Side-chain chemistry of a minibinder against a RiboL-PSP-HEPN domain-containing protein

The site on this Flavobacteriaceae protein posed a problem of mixed chemistry: aliphatic and aromatic side chains lay among amides and charges, across several helices and a loop. A binder had to cover the greasy patches while accommodating the polar groups between them. The starting design, a 64-residue minibinder, met this surface mainly with its second helix. All structures and outcomes here were computer predictions, and none was measured.

Target sequence: MEYIEKLKKYLTNIEGHLIHEHSEDNNSENVLFATAMQLSYSNEIGNKIASVILFHQTTIALMKKLIIRCNFLTQLLIFPNQLNFKKMKDDESYSAVFRTLENHISFLKKGKLISKIRDLNSLRTEIAHKMHNTDVDVYLNENTNNLQKRFDEIWSIYIESTRDLNKKINEAAKRDEVLKLIKNDE

Starting binder sequence: MRRRRRKAKKKIKILEDILEQLEEAQEPNYSKKPTDKDSFETKYEVDSMINDVENKIDILELFL

In silico complex, binder last:
Amino acid sequence: MEYIEKLKKYLTNIEGHLIHEHSEDNNSENVLFATAMQLSYSNEIGNKIASVILFHQTTIALMKKLIIRCNFLTQLLIFPNQLNFKKMKDDESYSAVFRTLENHISFLKKGKLISKIRDLNSLRTEIAHKMHNTDVDVYLNENTNNLQKRFDEIWSIYIESTRDLNKKINEAAKRDEVLKLIKNDE
Amino acid sequence: MRRRRRKAKKKIKILEDILEQLEEAQEPNYSKKPTDKDSFETKYEVDSMINDVENKIDILELFL
Repeated sequence: MEYIEKLKKYLTNIEGHLIHEHSEDNNSENVLFATAMQLSYSNEIGNKIASVILFHQTTIALMKKLIIRCNFLTQLLIFPNQLNFKKMKDDESYSAVFRTLENHISFLKKGKLISKIRDLNSLRTEIAHKMHNTDVDVYLNENTNNLQKRFDEIWSIYIESTRDLNKKINEAAKRDEVLKLIKNDE
Repeated sequence: MRRRRRKAKKKIKILEDILEQLEEAQEPNYSKKPTDKDSFETKYEVDSMINDVENKIDILELFL
């Protein structure tokens, strides 16, 4: 039973590693986010556009990581009942990921995070619609002045939300029904 | 369980020292944000590592 084995590994992996997930490149989102932030400081409009597009892509990855934590917390809270959460694929659309997170459980600053990510997607969409417009340079200059602040706010909230979910997961792991999985092995 | 508890306490002490070092690494970046990609990447890695170390400490505390 794959879920029960993963849960046991999470709860008993004292020697191991930080559990929830290891992709082969766990810092790939950090690299993409850092690249987006660097591009946002460029005076070149093309680089500012690239920063928005790249940062938007990283928000999809951040939301997927939060959804994984939300799923795990839910499974702990309903244990020994089980739900089969659909695995998100690498090519999952922004809309599918965003809706999944939006409709999921509550966590610290979720409403603010959702709002900031939605605002970033609106900016990306406006850029795409106005790229053929002769006024695109004026629009971009007026709407990209605070990119670093936008990126910093999303990152900071993501870190706080992740910490909150981690704490909730560990509190849920203290439920008697869950602790029986590891204490009966003594 | 007494051996596992003692082993967990020892690891928590090591992780708390690591956490302190990570938190010290954060402080130089607060007053002025660098524009260099490697500096941004380091900041984001340290932020993520702090969360991960804190979480590992919390997991080990389940066995105390």

Every mutation was in the binder. Each mutant was made from, and compared with, the running best, initially the starting design.

Phe40→Leu + Tyr44→Phe + Leu60→Asn made the modelled interaction much weaker. Phe40 had rested on the target's Ala34, Met37, Gln38 and Tyr41, Tyr44 on its Asn30, Phe33, Ala34 and Trp155, and Leu60 on its Ile14. The mutant had no reliable pose. An amide may have suited Ile14 poorly, but the three effects could not be separated.

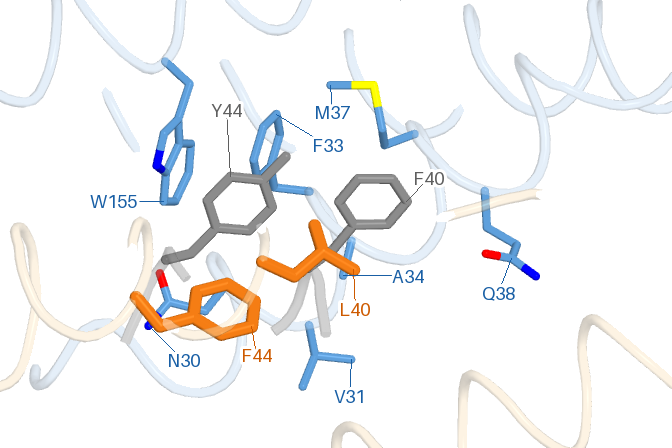
Tyr44→Phe and Phe40→Leu near target Phe33, Ala34, Met37 and Trp155, with old side chains gray, new ones orange and target residues blue. These views use one predicted model apiece and draw its polar contacts as dashes; some don't hold up in repeat predictions, and the text doesn't count them.

With Phe40→Met + Glu45→Ser, the modelled interaction weakened sharply. A flexible chain replaced the ring at 40, and a short alcohol replaced an acid that had only grazed the target's Asn27 and Asn30. No dependable pose emerged, and the old contacts did not explain so large a loss.

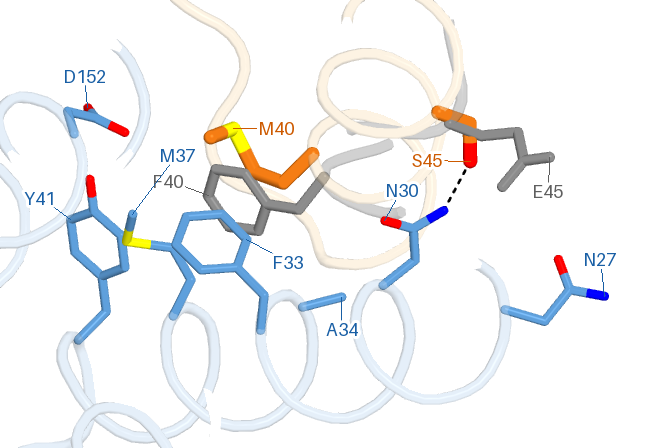
Phe40→Met and Glu45→Ser near target Asn27, Asn30, Ala34 and Met37.

Met1→Ile + Arg4→Ile left the modelled interaction about the same. Position 1 lost its contact with the target's Glu186, while Ile4 settled against both Ile14 and Glu186, which Arg4 had only brushed. Gain and loss may have cancelled, and neither mutation was kept.

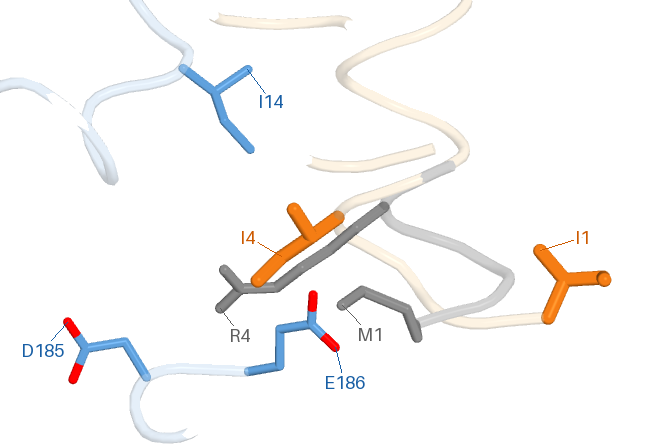
Arg4→Ile and Met1→Ile near target Ile14 and Glu186.

Tyr44→Arg + Glu45→Gln + Asp47→Gly gave a far weaker modelled interaction. Asp47 had hydrogen-bonded to the target's Trp155 and lain against its Ile159, and the mutant could not be placed with confidence. Glycine tends to loosen a helix, and arginine brought charge to a largely aromatic patch; either could have contributed.

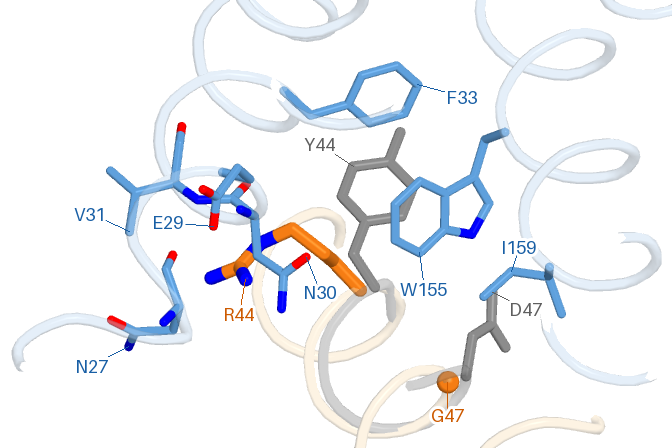
Tyr44→Arg and Asp47→Gly, laid onto the earlier design's pose, near target Phe33, Trp155 and Ile159.

For Val53→Ala + Phe63→Thr, the modelled interaction was much weaker. Val53 had no steady target contact, whereas Phe63 had covered the target's Leu11, Thr12, Ile14 and Ile182. The new pose was uncertain. Threonine was plausibly too small for that patch, although losing valine might also have disturbed the binder's fold.

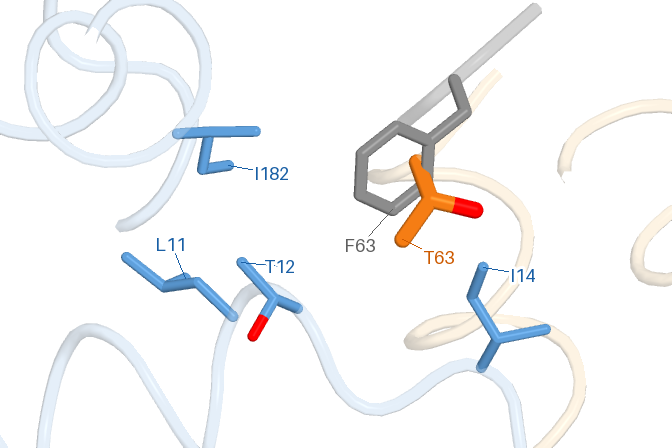
Phe63→Thr near target Leu11, Thr12, Ile14 and Ile182.

Ser48→Val + Phe63→His strengthened the modelled interaction. Val48 packed against the target's Trp155, which serine had scarcely reached. His63 gave up the target's Ile182 but stayed on Thr12 and Ile14 and hydrogen-bonded to the Leu11 backbone. A nonpolar group beside an indole and a polar ring beside a backbone were both plausible gains. This mutant became the running best.

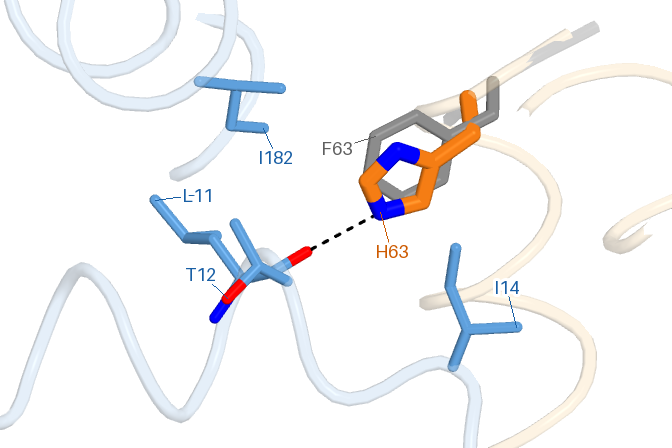
Phe63→His near target Leu11, Thr12, Ile14 and Ile182.

After Glu45→Met + Asp47→Tyr + Leu62→Met, the modelled interaction fell off steeply. A bulky ring replaced the small acid bonded to the target's Trp155, and methionines replaced the residues near its Asn30 and Lys174. Crowding at 47 was one possible cause, but no trustworthy pose was available to confirm it.

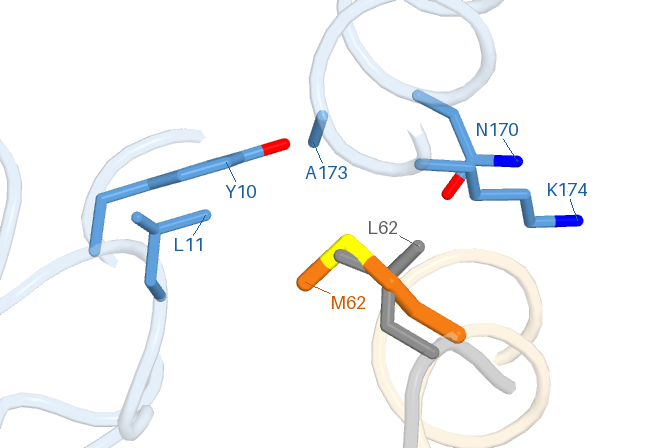
Leu62→Met near target Asn170, Ala173 and Lys174.

Lys56→Gln + Asp58→Gln made no appreciable difference to the modelled interaction. Gln56 preserved lysine's hydrogen bond to the backbone of the target's Asn13 and added contact with Gly16. Gln58 gained a hydrogen bond to the target's Asn170, and Leu62 reached its Ala173. Exposed hydrogen bonds compete with water, which may explain the lack of benefit. The pair was not retained.

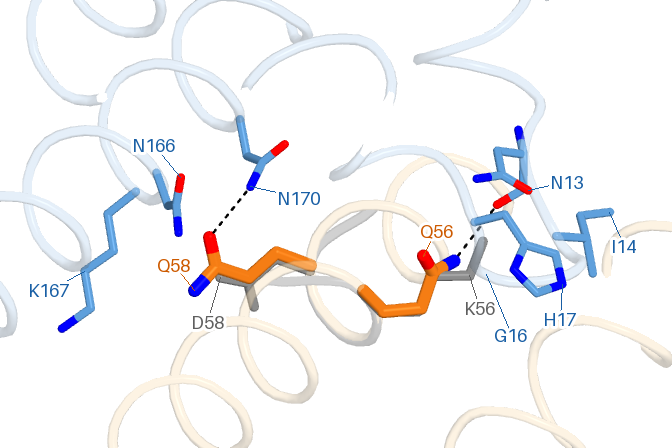
Lys56→Gln and Asp58→Gln near target Asn13, Gly16 and Asn170.

With Lys37→Phe + Ile59→Val, the modelled interaction held roughly level. Phe37 stayed on the target's Ala34 and Thr35 but traded Gln38 for Val31, which the binder's Glu41 ceased to touch. Val59 still met the target's Tyr10. Packing seemed to have been redistributed, and the running best stood.

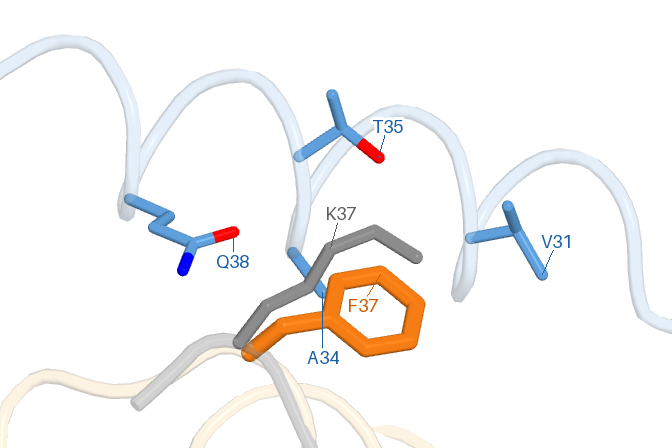
Lys37→Phe near target Val31, Ala34, Thr35 and Gln38.

Phe40→Leu + Asp47→Met produced essentially no change in the modelled interaction. Leu40 kept the target's Ala34, Met37 and Gln38 but lost Tyr41. Met47 lay against the target's Trp155 and Ile159 without the hydrogen bond, while the binder's Lys43 gained a salt bridge to target Asp152. Neither the ring at 40 nor the acid at 47 therefore appeared indispensable. The mutant was set aside.

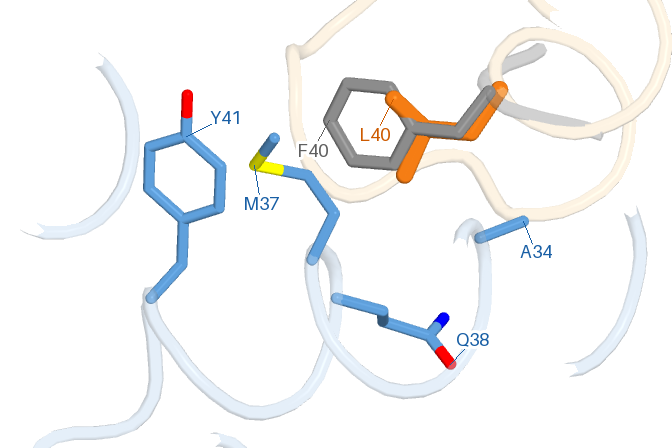
Phe40→Leu near target Ala34, Met37, Gln38 and Tyr41.

Glu45→Met + Glu54→Ser + His63→Tyr weakened the modelled interaction greatly. Met45 remained peripheral, and Ser54 lost the salt bridge to the target's Arg163. Tyr63 kept the bond to the target's Leu11 backbone but left Thr12, and the binder's Arg4 and Lys11 came away from target Ile14. The missing ion pair and looser packing around that loop were both candidate causes.

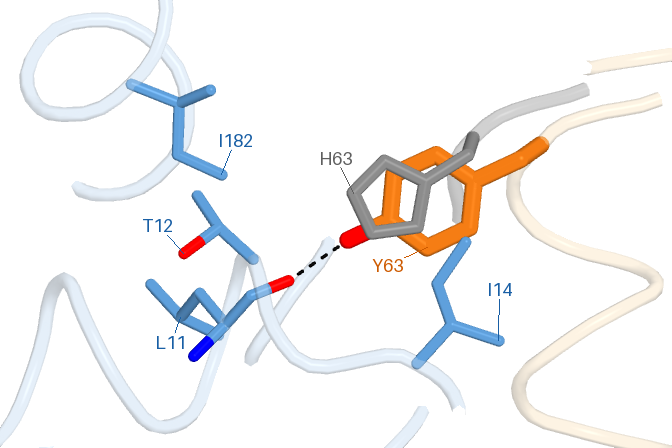
His63→Tyr near target Leu11, Thr12 and Ile14.

A much weaker modelled interaction followed Thr35→His + Lys43→Asn + Glu54→Tyr. The binder's loop residue Thr35 and its Lys43 had only skimmed the target's Gln38 and Trp155, respectively, but Glu54 had paired with its Arg163. The mutant lacked a credible pose. This repeated loss suggested, without isolating it, a need for negative charge at 54.

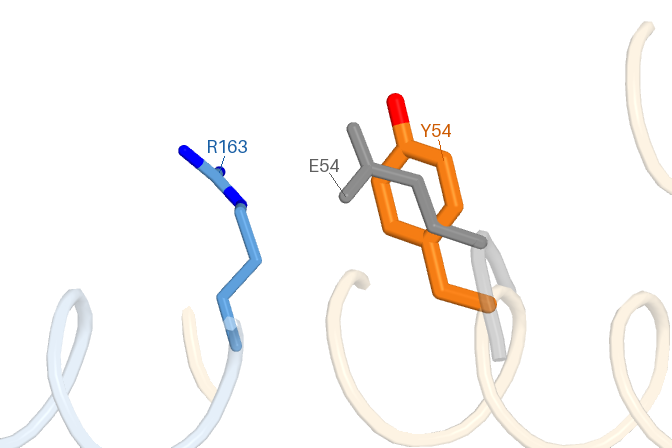
Glu54→Tyr, laid onto the earlier design's pose, near target Arg163.

Under Glu45→Asp + Asp58→Glu, the modelled interaction stayed about where it was. Both positions kept their charge and gained hydrogen bonds, Asp45 to the target's Asn30 and Glu58 to its Asn170. As with Gln58, extra bonding to a surface amide seemed to count for little, and neither mutation was carried forward.

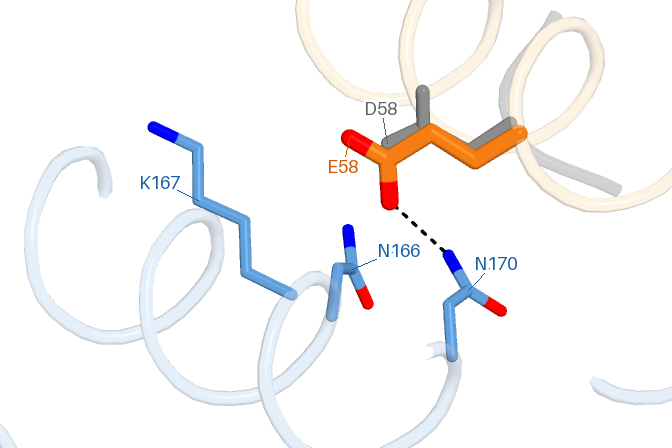
Asp58→Glu near target Asn166, Lys167 and Asn170.

Tyr44→Ala + Lys56→Gln made the modelled interaction stronger. Despite its size, Ala44 still touched the target's Asn30, Phe33 and Trp155, losing only Ala34. Gln56 exchanged the bond to the target's Asn13 backbone for contact with Gly16; Lys7 gained packing on target Ile14, and Asp47 lost it on target Trp155. Since Gln56 had appeared earlier without benefit, alanine was the likelier contributor, perhaps letting the helix sit more comfortably. Both mutations entered the running best.

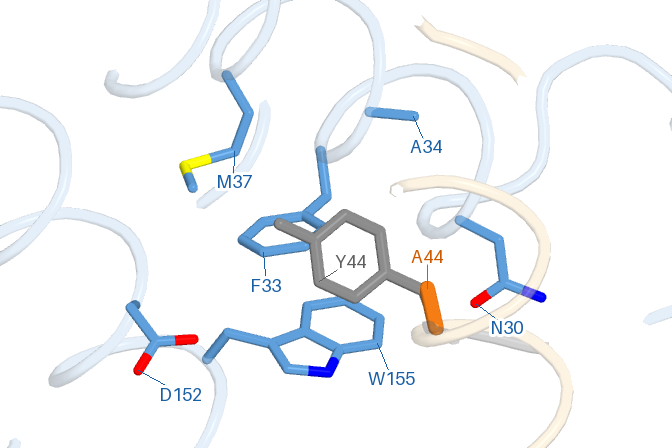
Tyr44→Ala near target Asn30, Phe33, Ala34 and Trp155.

Asn51→Tyr + Ile59→Ser left the modelled interaction far weaker. Tyr51 lay across the target's Ile159, Thr162 and Arg163 but lacked asparagine's hydrogen bond to the Ile159 backbone. Ser59 lost isoleucine's packing on the target's Tyr10 and Ile19, and Arg4 and Lys7 slipped off its Ile14. Valine had been tolerated at 59, suggesting that nonpolar character mattered there, though the lost bond could equally have been responsible.

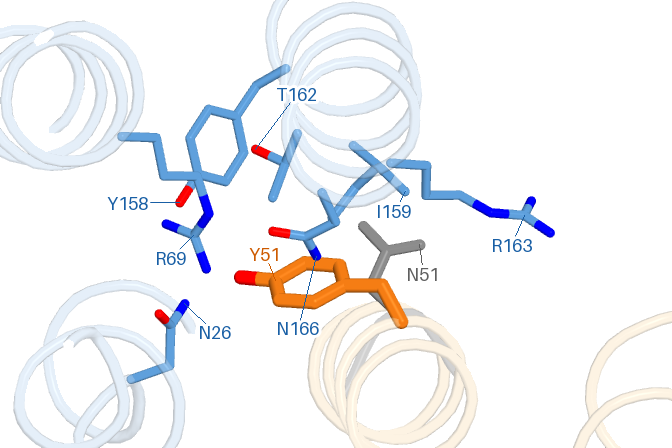
Asn51→Tyr near target Ile159, Thr162 and Arg163.

With Arg5→Gln + Phe40→Leu + Lys43→Arg, the modelled interaction grew stronger. Position 5 made no steady target contact before or after, and Leu40 kept the target's Ala34 and Met37 while releasing Gln38 and Tyr41. Arg43 formed a salt bridge with the target's Asp152, which lysine had barely reached in the running best. The longer, forked side chain offered a plausible explanation, although no mutant tested it alone. All three were carried forward.

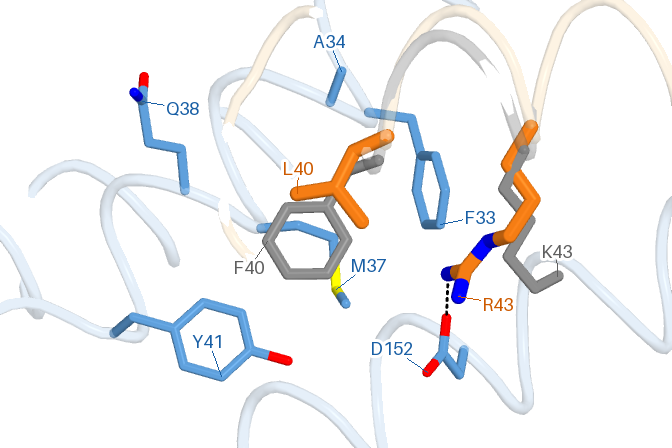
Phe40→Leu and Lys43→Arg near target Ala34, Met37 and Asp152.

Asp47→Glu + Asn55→Ser weakened the modelled interaction markedly. Glu47 stayed on the target's Ile159 but lost the hydrogen bond to Trp155. Ser55 still touched the target's Asn166 but lost asparagine's bonds to Tyr10 and Asn170. Val48 and Leu62 also parted from target Trp155 and Ala173, respectively. Because Met47 had been tolerated without its bond, the shortened side chain at 55 was the more likely cause.

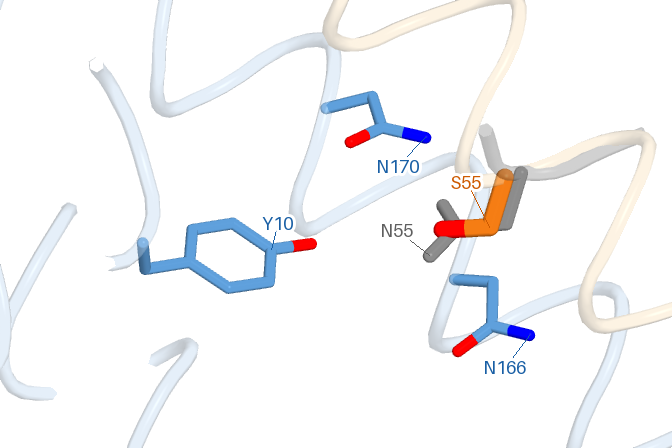
Asn55→Ser near target Tyr10, Asn166 and Asn170.

The best design overall carried Arg5→Gln + Phe40→Leu + Lys43→Arg + Tyr44→Ala + Ser48→Val + Lys56→Gln + Phe63→His. Its modelled interaction was far stronger than that of the starting design, and its interface was predicted with confidence.

Final binder sequence: MRRRQRKAKKKIKILEDILEQLEEAQEPNYSKKPTDKDSLETRAEVDVMINDVENQIDILELHL

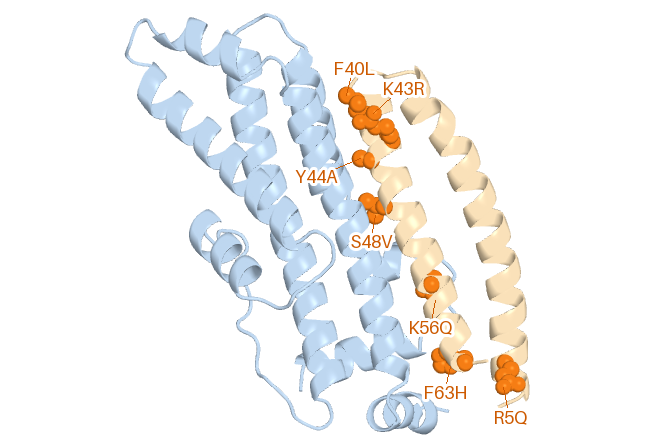
The final complex, with the target pale blue, the binder pale orange and side chains that differ from the start as orange spheres.

Taken together, the predictions favored compact nonpolar residues along the binder's second helix: leucine at 40 against the target's Ala34 and Met37, alanine at 44 and valine at 48 beside its Trp155, and isoleucine or valine at 59 on its Tyr10. Around these they favored matched polar groups: Arg43 and Glu54 opposite the target's Asp152 and Arg163, Asn51 at its Ile159 backbone, Asn55 bridging its Tyr10 and Asn170, and His63 at its Leu11 backbone. Position 47 accepted aspartate or methionine, and Leu60 covered target Ile14.

With the caveat that mutations always came in groups, the predictions argued against removing the acid at 54, replacing the asparagines at 51 and 55, placing glycine or tyrosine at 47, or putting small polar residues at 59, 60 or 63. Extra hydrogen bonds from 45 and 58 brought no evident predicted gain.